Scientist: The target is a putative gamma-glutamylcyclotransferase from a Verrucomicrobiales bacterium: MSCTSEDWTIGIKIARQPYKMNLFIYGTLMVPKIWDTVTLCPDPVSIPGELFHHRIQRVKHGDFPAIVADPDSPSPIPGLVIQNVSVAALDRLDQYEDEFYERVSVSIITEKSTIEAQVYRVPLELANEILSTDLWSLEWFEEEALERYWNRLFA

The starting antibody Fv, with heavy (HC) and light (LC) chains each numbered sequentially, is: VH: QVQLQESGPGLVKPSQTLSLSCTVSGGSVSESGYLWSWIRQYPGKGLEWIGYIFSGKKTKYNPSLKSRITISQHTSENQFSLKLNSVTVADTAVYYCARRSIAFGSPDYVDIWGQGTMVTVSS VL: QSVLTQPPSASGSPGQSVTISCTGTSSDNGRFNIMSWYQHHPGKAPKLIISEVNQRPSGVPDRFSGSKSGNTASLTVSGLQAEDEAEYYCSSRRGGKSIVFGGGTKLTVL

Predicted structure:
């Protein structure tokens, strides 16, 4: 299965459209081997960035995080803007992400500019049922949770 | 303990609409984190996934049946339902309702099955 | 048609071990722990016995275990008992939270 964008309009004879989209990642996908395994698109072009007006918490019964809109959040969420995500990679990401995520457009603040990207987040109405009160960080995940997360889901 | 029970007619004529309900007891059809699902088993054959509803609105259907399926949530009765239009003899099966647990980004499994209801399509 | 292939039957004597295989055509089965197993006694509701390749729900005897190698998942039933005689179905995920089932294996305890 190819990583690169192709004309994915199956069964339709229309003009080929270049597929370009940016994806903001903030959780387990920031670990390169998880990204590579999920998307089959290693070494993506990425830019560091921050997402404002959201909070991040550990999902109940899981080692991974989710975010929810929170206009009052005092801190931005650090992450990466992945550029030029192919249709194939996006399909694999949609299969990887739980049904309770929505994929929506957001503005990401980077060193040089504001970039429009899509992000997976929990709808506000589901937050209390999905999110725990536990904090989540990439450092904690890599040090304390990655091995069991990997072994449960991939190995 | 959550339990699921199918109800509906056991006999349906060709070209009619098959309508089934699933009653949830010991829990709520409105509880998030689950895909409320329909699965069927042909006589002497294996299992086939029909579709699900999530969060009362979001549906996904088996592509081979997609144009004929409607799955709905009926919160006041604590039920969800299946309608299958334009049935033929090939739709004769045991129909199960099922609860599918959403898990950690990859796994997808049925944690609770109903008892099943036999539906025969015959003139 | 199922994209998961199981043998149609398996058998063993009480106390023995039997392994039932389930092979998928999608590389997703090797990449992710998305295979599950169900036990179905005629006239009863099917029952989840293994999820996520090797996770055993509470209440399932520890003589049931699961594993995978590549795109093939395996269910092993050790210490066979008469009540283990049933049909066993594997399942996997197929794009966008679709679920697919294997054709089933009838396990006979001799």
């Amino acid at each position: 299965m190819s990583c690169t964008s192709e004309d994915w309009t199956i069964g339709i004879k229309i003009a080929r459209q270049p597929y370009k989209m940016n994806l903001f990642i903030y959780g387990t996908l920031m670990v390169p081997k998880i990204w590579d395994t999920v998307t089959l698109c290693p070494d993506p072009v990425s830019i560091p960035g921050e997402l404002f007006h959201h909070r991040i918490q550990r999902v109940k019964h899981g080692d991974f995080p989710a975010i929810v809109a929170d206009p009052d959040s005092p801190s931005p969420i650090p992450g990466l803007v992945i550029q030029n995500v192919s249709v194939a990679a996006l399909d694999r990401l949609d299969q990887y992400e739980d049904e309770f995520y929505e994929r929506v457009s957001v503005s990401i603040i980077t060193e040089k500019s504001t970039i429009e990207a899509q992000v997976y987040r929990v709808p506000l109405e589901l937050a209390n049922e999905i999110l725990s009160t536990d904090l989540w960080s990439l450092e904690w995940f890599e040090e304390e949770a990655l091995e069991r997360y990997w072994n449960r889901l991939f190995a | 303990q959550v339990q699921l029970q199918e109800s509906g007619p056991g006999l349906v004529k060709p070209s009619q609409t098959l309508s089934l309900s699933c009653t949830v007891s010991g829990g709520s059809v409105s509880e998030s984190g689950y895909l409320w699902s329909w699965i069927r088993q042909y006589p002497g054959k294996g299992l086939e996934w029909i579709g699900y509803i999530f969060s009362g609105k979001k549906t996904k259907y088996n592509p081979s049946l997609k144009s004929r399926i409607t799955i709905s949530q009926h919160t006041s009765e604590n039920q969800f339902s299946l309608k299958l239009n334009s049935v033929t003899v090939a739709d004769t099966a045991v129909y199960y309702c099922a609860r599918r647990s959403i898990a950690f980004g990859s796994p997808d499994y049925v944690d609770i099955w109903g008892q099943g209801t036999m539906v025969t399509v015959s003139s | 048609q199922s994209v998961l292939t199981q043998p149609p039957s398996a058998s063993g004597s009480p106390g023995q071990s039997v392994t039932i295989s389930c092979t998928g055509t999608s590389s997703d089965n090797g990449r992710f722990n998305i295979m599950s197993w169900y036990q179905h006694h005629p006239g009863k509701a099917p029952k989840l016995i293994i999820s996520e390749v090797n996770q055993r729900p509470s209440g399932v005897p520890d003589r049931f275990s699961g594993s995978k190698s590549g795109n093939t998942a395996s269910l092993t039933v050790s210490g066979l008992q008469a009540e283990d005689e049933a049909e066993y179905y594997c399942s996997s995920r197929r794009g966008g939270k679709s679920i697919v089932f294997g054709g089933g294996t009838k396990l006979t305890v001799l």

Colleague: All structures and binding changes here are computed predictions, unconfirmed by measurement.

Scientist: Does combining HC isoleucine 102 to asparagine with LC arginine 31 to methionine, phenylalanine 32 to tryptophan and glycine 96 to tyrosine enhance binding?

Colleague: No, predicted binding falls sharply. HC Asn102 leaves target Asp98, Glu99 and Phe100. The new LC side chains find contacts, but LC positions 31 and 33 lose hydrogen bonds to the target backbone. No single mutation can be blamed.

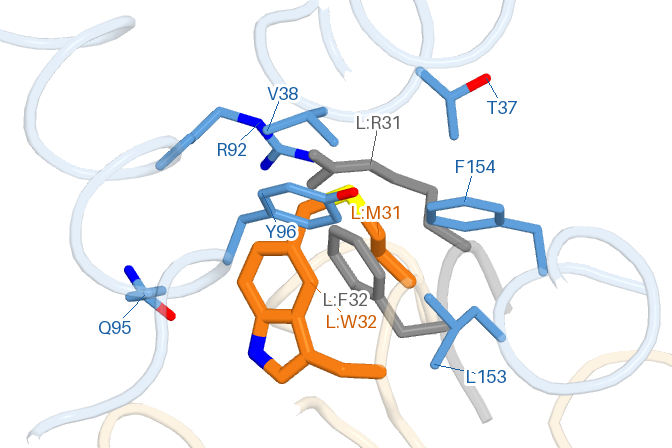
LC arginine 31 to methionine and phenylalanine 32 to tryptophan, old side chains gray and new orange, with target Val38, Tyr96 and Phe154 in blue. These views use one predicted model apiece and draw its polar contacts as dashes; some don't hold up in repeat predictions, and the text doesn't count them.

Scientist: Does HC tyrosine 52 to phenylalanine reduce affinity?

Colleague: Yes, predicted affinity drops. This CDR-H2 ring still touches target Glu99 but cannot hydrogen-bond to it, suggesting that the hydroxyl matters despite new polar contacts elsewhere.

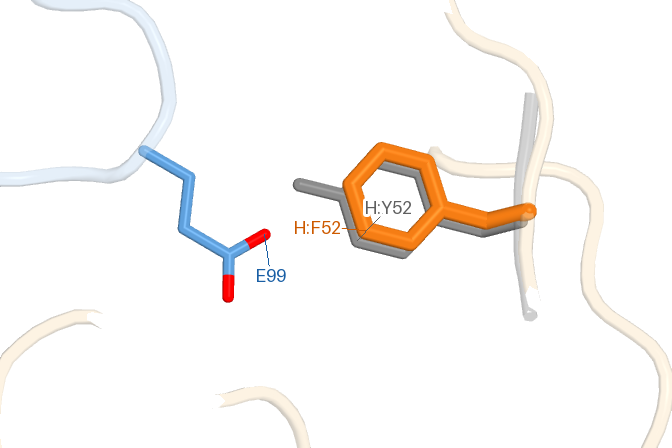
HC tyrosine 52 to phenylalanine beside target Glu99, with the old binder overlaid on the new pose.

Scientist: In what direction, if any, would HC glycine 33 to phenylalanine move binding?

Colleague: Upward, in the prediction, making this design the incumbent. Glycine makes no steady contact from this CDR-H1 position, whereas the ring settles against target Val59, Lys60, Phe100 and Ile130, probably burying a largely hydrophobic patch.

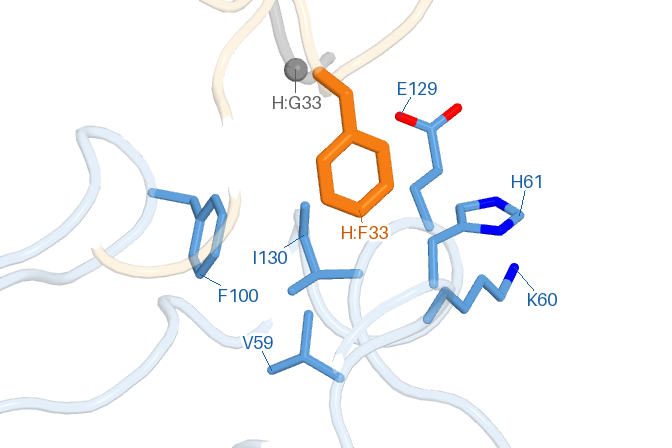
HC glycine 33 to phenylalanine, with target Val59, Lys60, Phe100 and Ile130.

Scientist: Does LC asparagine 33 to phenylalanine improve on that incumbent?

Colleague: No, predicted binding is far weaker. The CDR-L1 asparagine hydrogen-bonds to the backbone of target Asn151 and Arg152, which a phenylalanine side chain cannot do. The variant has no reliable pose, so that explanation is tentative.

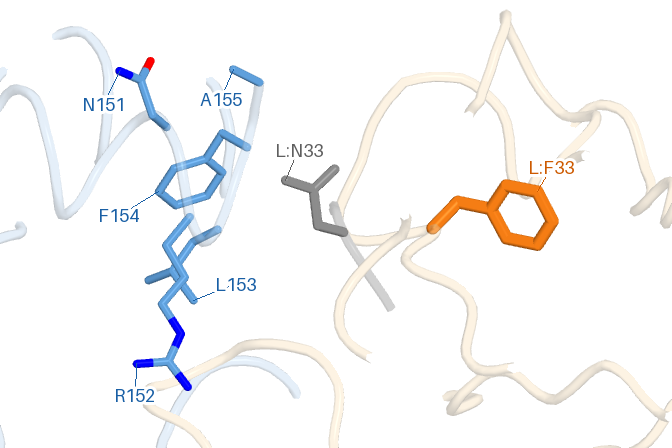
LC asparagine 33 to phenylalanine, overlaid on the earlier pose, with target Asn151 through Ala155.

Scientist: Do HC phenylalanine 33 to aspartate and phenylalanine 104 to leucine, with LC glycine 30 to phenylalanine and asparagine 33 to tyrosine, reduce affinity?

Colleague: Yes, greatly in the model, and the pose shifts. HC Asp33 abandons the hydrophobic patch, HC Leu104 trades target Phe64 and Tyr149 for Arg152, and neither new LC ring finds a steady partner.

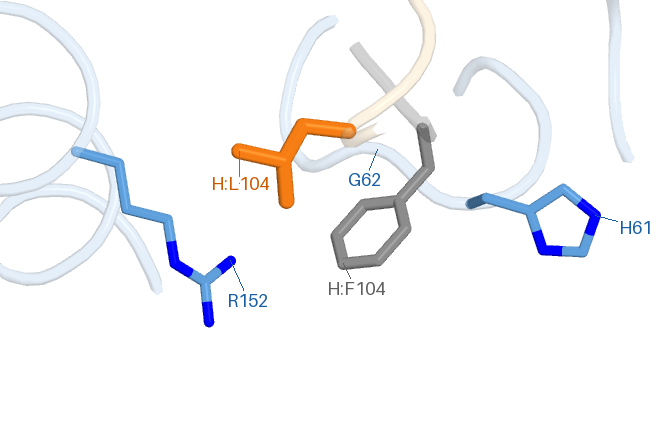
HC phenylalanine 104 to leucine near target His61, Gly62 and Arg152, with the old binder overlaid on the new pose.

Scientist: Which way, if any, does binding move with HC leucine 35 to tyrosine, lysine 58 to tyrosine and phenylalanine 104 to proline, plus LC asparagine 33 to tyrosine?

Colleague: Steeply downward, by prediction. The replaced residues engage target Glu99, Phe64, Tyr149 and the backbone around Arg152. The new pose is too uncertain to say what takes over.

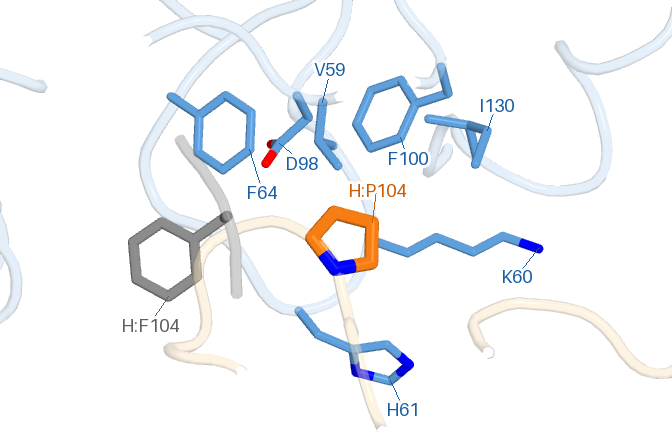
HC phenylalanine 104 to proline, with target Phe64, Asp98 and Phe100.

Scientist: Do HC serine 32 to alanine, phenylalanine 104 to lysine and glycine 105 to proline, with LC arginine 94 to glycine, enhance binding?

Colleague: Yes, predicted binding improves, and this becomes the incumbent. In CDR-H3, HC Lys104 keeps contact with target Phe64 and adds Tyr96 and a salt bridge to Glu97, plausibly suiting a long carbon chain with a charged tip. HC Pro105 exchanges a backbone hydrogen bond to target Asp98 for packing against Tyr149, Arg152 and Leu153. HC Ala32 loses a hydrogen bond to target Glu129 but reaches Ile130, while the LC Gly94 backbone bonds to target Gln95. The credit belongs to the group.

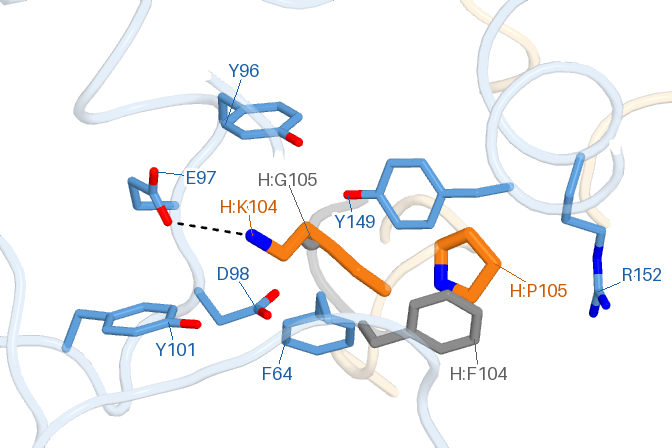
HC phenylalanine 104 to lysine and glycine 105 to proline, with target Phe64, Tyr96, Glu97 and Tyr149.

Scientist: Is affinity reduced by HC lysine 57 to arginine, proline 105 to glutamine and proline 107 to methionine, with LC asparagine 33 to lysine?

Colleague: Yes, computed affinity declines. HC Arg57 preserves the salt bridge to target Glu125, and HC Gln105 hydrogen-bonds to target Tyr149. However, HC positions 105 and 107 and LC position 33 all release target Leu153, which may outweigh that.

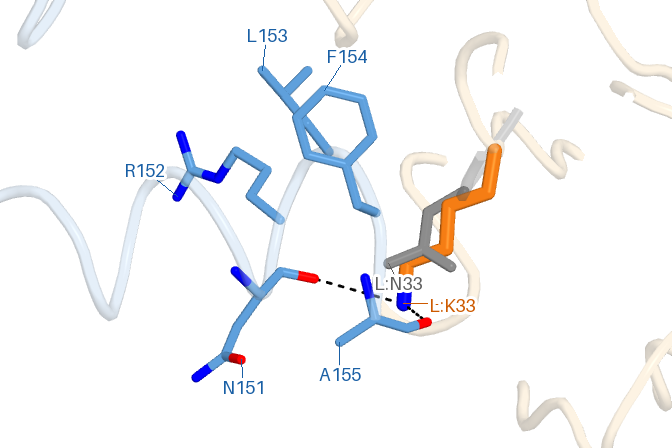
LC asparagine 33 to lysine, with target Asn151 through Ala155.

Scientist: Where, if anywhere, would LC glycine 96 to glutamate take binding?

Colleague: It is predicted to stay about level, so the incumbent stands. This CDR-L3 position loses its backbone hydrogen bond to target Gln95 and merely grazes it, suggesting that bond is dispensable.

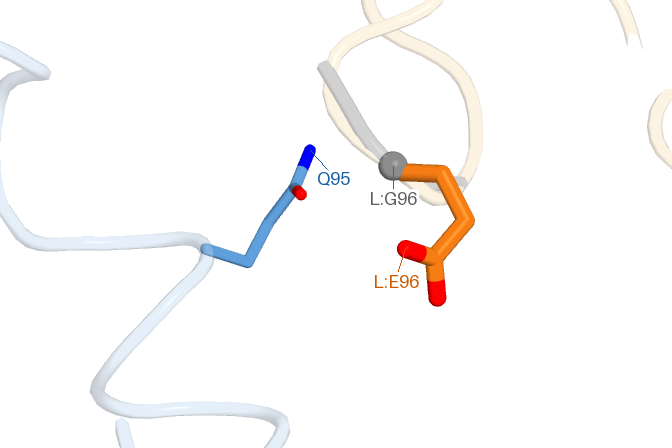
LC glycine 96 to glutamate beside target Gln95.

Scientist: Does LC lysine 97 to threonine enhance binding?

Colleague: No, it reduces predicted binding. The lysine hydrogen-bonds to the backbone of target Gln95 and Glu97. Threonine, probably too short to reach, only brushes target Glu99, and HC Lys60 loses its salt bridge there.

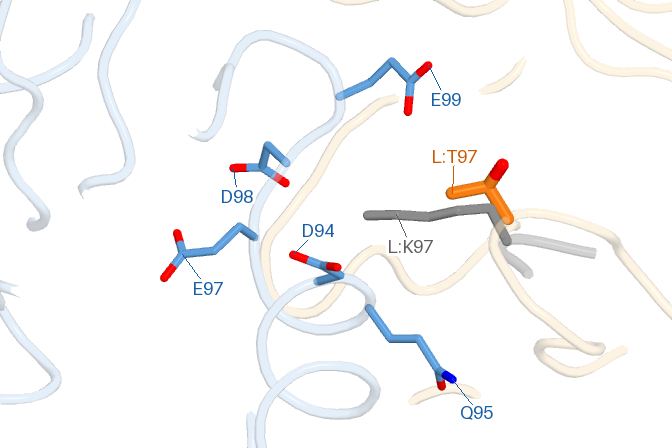
LC lysine 97 to threonine, with target Gln95, Glu97 and Glu99.

Scientist: Do HC alanine 32 to serine, lysine 58 to tyrosine, lysine 104 to glutamine and proline 105 to arginine lower affinity?

Colleague: Yes, modelled affinity falls. HC Ser32 regains its bond to target Glu129, and HC Arg105 takes over the salt bridge to target Glu97 while adding Asp98. But HC Tyr58 leaves target Glu99, a loss those gains may not repay.

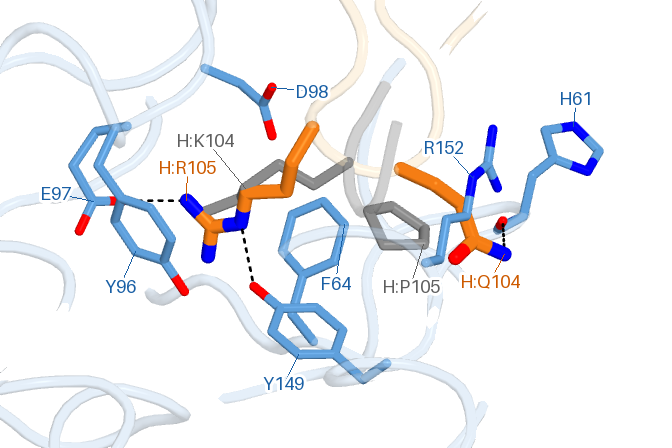
HC proline 105 to arginine and lysine 104 to glutamine, with target His61, Glu97, Asp98 and Tyr149.

Scientist: How, if at all, does binding shift with HC lysine 57 to glutamate and isoleucine 102 to asparagine, plus LC glutamine 55 to aspartate and glycine 94 to threonine?

Colleague: Far downward, in the prediction. Charge reversal at HC position 57 removes the salt bridge to target Glu125. The other mutations loosen or lose contact with target Phe100, Arg152 and Gln95, respectively, and LC Asn33 loses hydrogen bonds too.

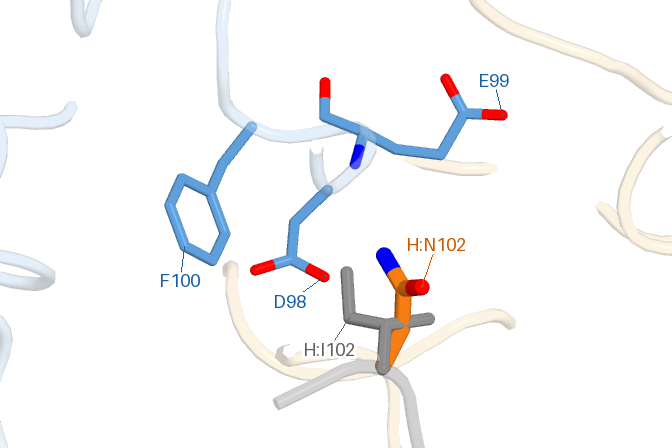
HC isoleucine 102 to asparagine, with target Asp98, Glu99 and Phe100.

Scientist: Does HC isoleucine 102 to asparagine alone enhance binding?

Colleague: No, predicted binding is essentially unaltered, and isoleucine stays. A hydrogen bond to the target Glu99 backbone may offset lost packing against Phe100. The earlier designs containing this mutation therefore probably suffer from their other mutations, or from the combination.

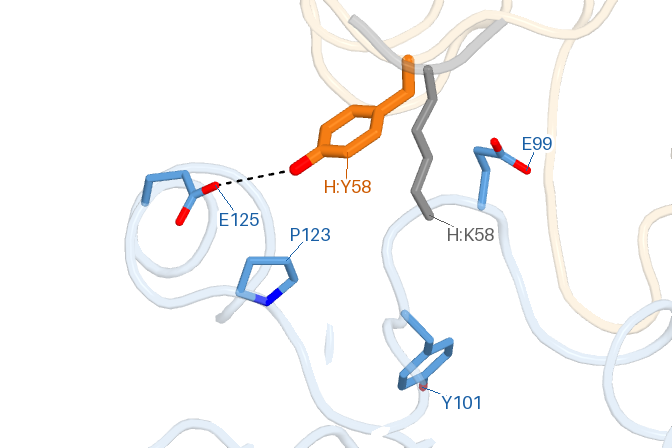
HC lysine 58 to tyrosine, with target Glu99, Tyr101 and Glu125.

Scientist: Taking one step back, the design just before that one is HC lysine 58 to tyrosine alone, on the same incumbent. Does it reduce affinity?

Colleague: Yes, expected affinity drops. The lysine forms a salt bridge with target Glu99 and hydrogen-bonds to the backbone of Glu99 and Tyr101. Tyrosine instead bonds to target Glu125, apparently a poor exchange for gripping that acidic loop.

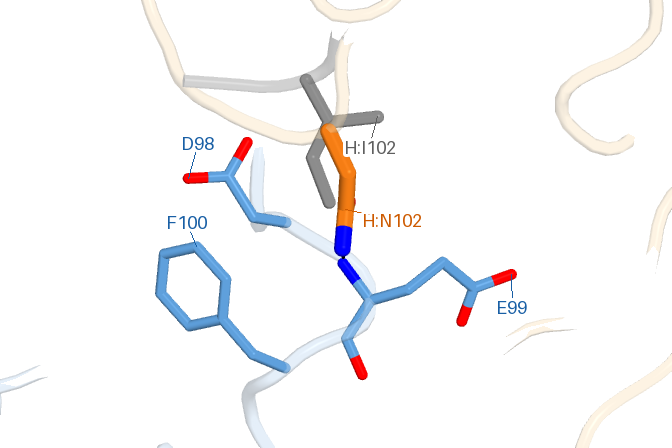
The single mutation HC isoleucine 102 to asparagine, with target Asp98, Glu99 and Phe100.

Scientist: In what direction, if any, would HC phenylalanine 54 to isoleucine move binding?

Colleague: Downward, the model says. Isoleucine retains target Glu99 and Phe100 but misses Leu126, so the ring's reach seems to matter beyond hydrophobicity alone.

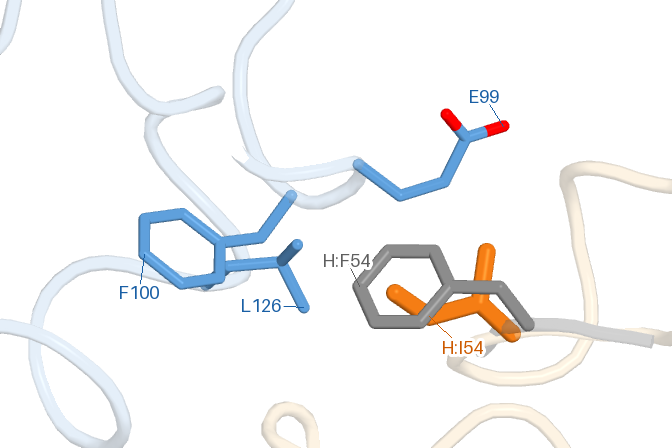
HC phenylalanine 54 to isoleucine, with target Glu99, Phe100 and Leu126.

Scientist: Does HC alanine 32 to lysine strengthen binding?

Colleague: No, predicted binding hardly changes, so alanine stays. Lysine gains a salt bridge to target Glu129 and swaps Ile130 for Leu126. Lost LC backbone bonds to target Gln95 may cancel any benefit.

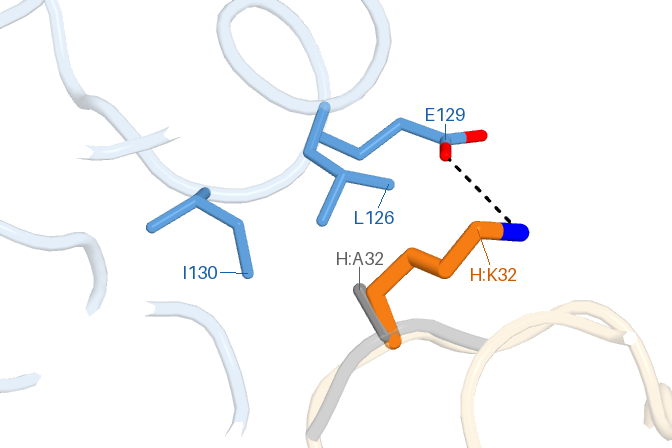
HC alanine 32 to lysine, with target Leu126, Glu129 and Ile130.

Scientist: Does HC serine 106 to aspartate reduce affinity?

Colleague: Yes, predicted affinity falls sharply. Serine only skims target Arg152, whereas aspartate forms a salt bridge with it, and LC Glu52 and Gln55 stop packing against that arginine. Competition for it is possible, but the contacts do not explain so large a drop.

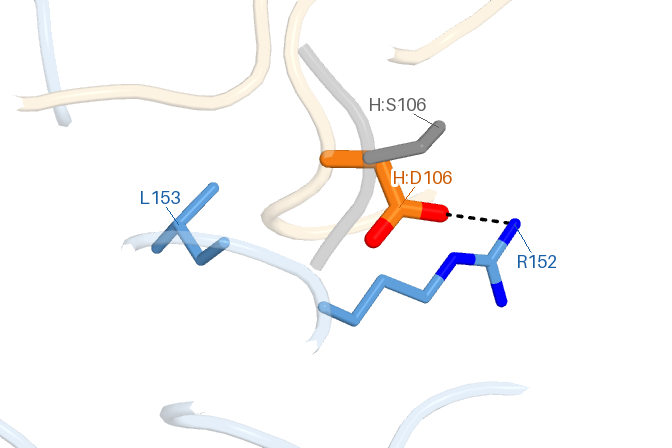
HC serine 106 to aspartate, with target Arg152 and Leu153.

Scientist: Which design is best overall?

Colleague: The incumbent carrying HC serine 32 to alanine, glycine 33 to phenylalanine, phenylalanine 104 to lysine and glycine 105 to proline, plus LC arginine 94 to glycine. Its interface is confidently modelled, and it is predicted to bind far better than the start: VH: QVQLQESGPGLVKPSQTLSLSCTVSGGSVSEAFYLWSWIRQYPGKGLEWIGYIFSGKKTKYNPSLKSRITISQHTSENQFSLKLNSVTVADTAVYYCARRSIAKPSPDYVDIWGQGTMVTVSS VL: QSVLTQPPSASGSPGQSVTISCTGTSSDNGRFNIMSWYQHHPGKAPKLIISEVNQRPSGVPDRFSGSKSGNTASLTVSGLQAEDEAEYYCSSRGGGKSIVFGGGTKLTVL

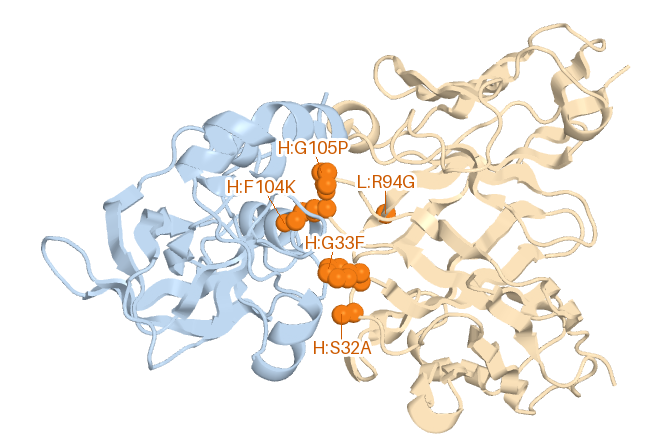
The final complex, target pale blue and binder pale orange, with side chains that differ from the start as orange spheres.

Scientist: What does this target want from a binder?

Colleague: The predictions favor aromatic rings at HC positions 33 and 54, covering the hydrophobic surface around target Phe100. The target's acidic loop from Glu97 to Glu99 suits hydrogen-bond donors and positive charges: HC Tyr52, HC Lys58 and LC Lys97. HC Lys104 and Pro105 are favored as part of a group, and LC Asn33 appears to hold the target backbone around Arg152.

HC positions 32 and 102 and LC position 96 tolerate the single mutations tried. The predictions argue against rings at LC position 33 or HC position 58, aspartate at HC position 106, and assuming that a new salt bridge is always a gain.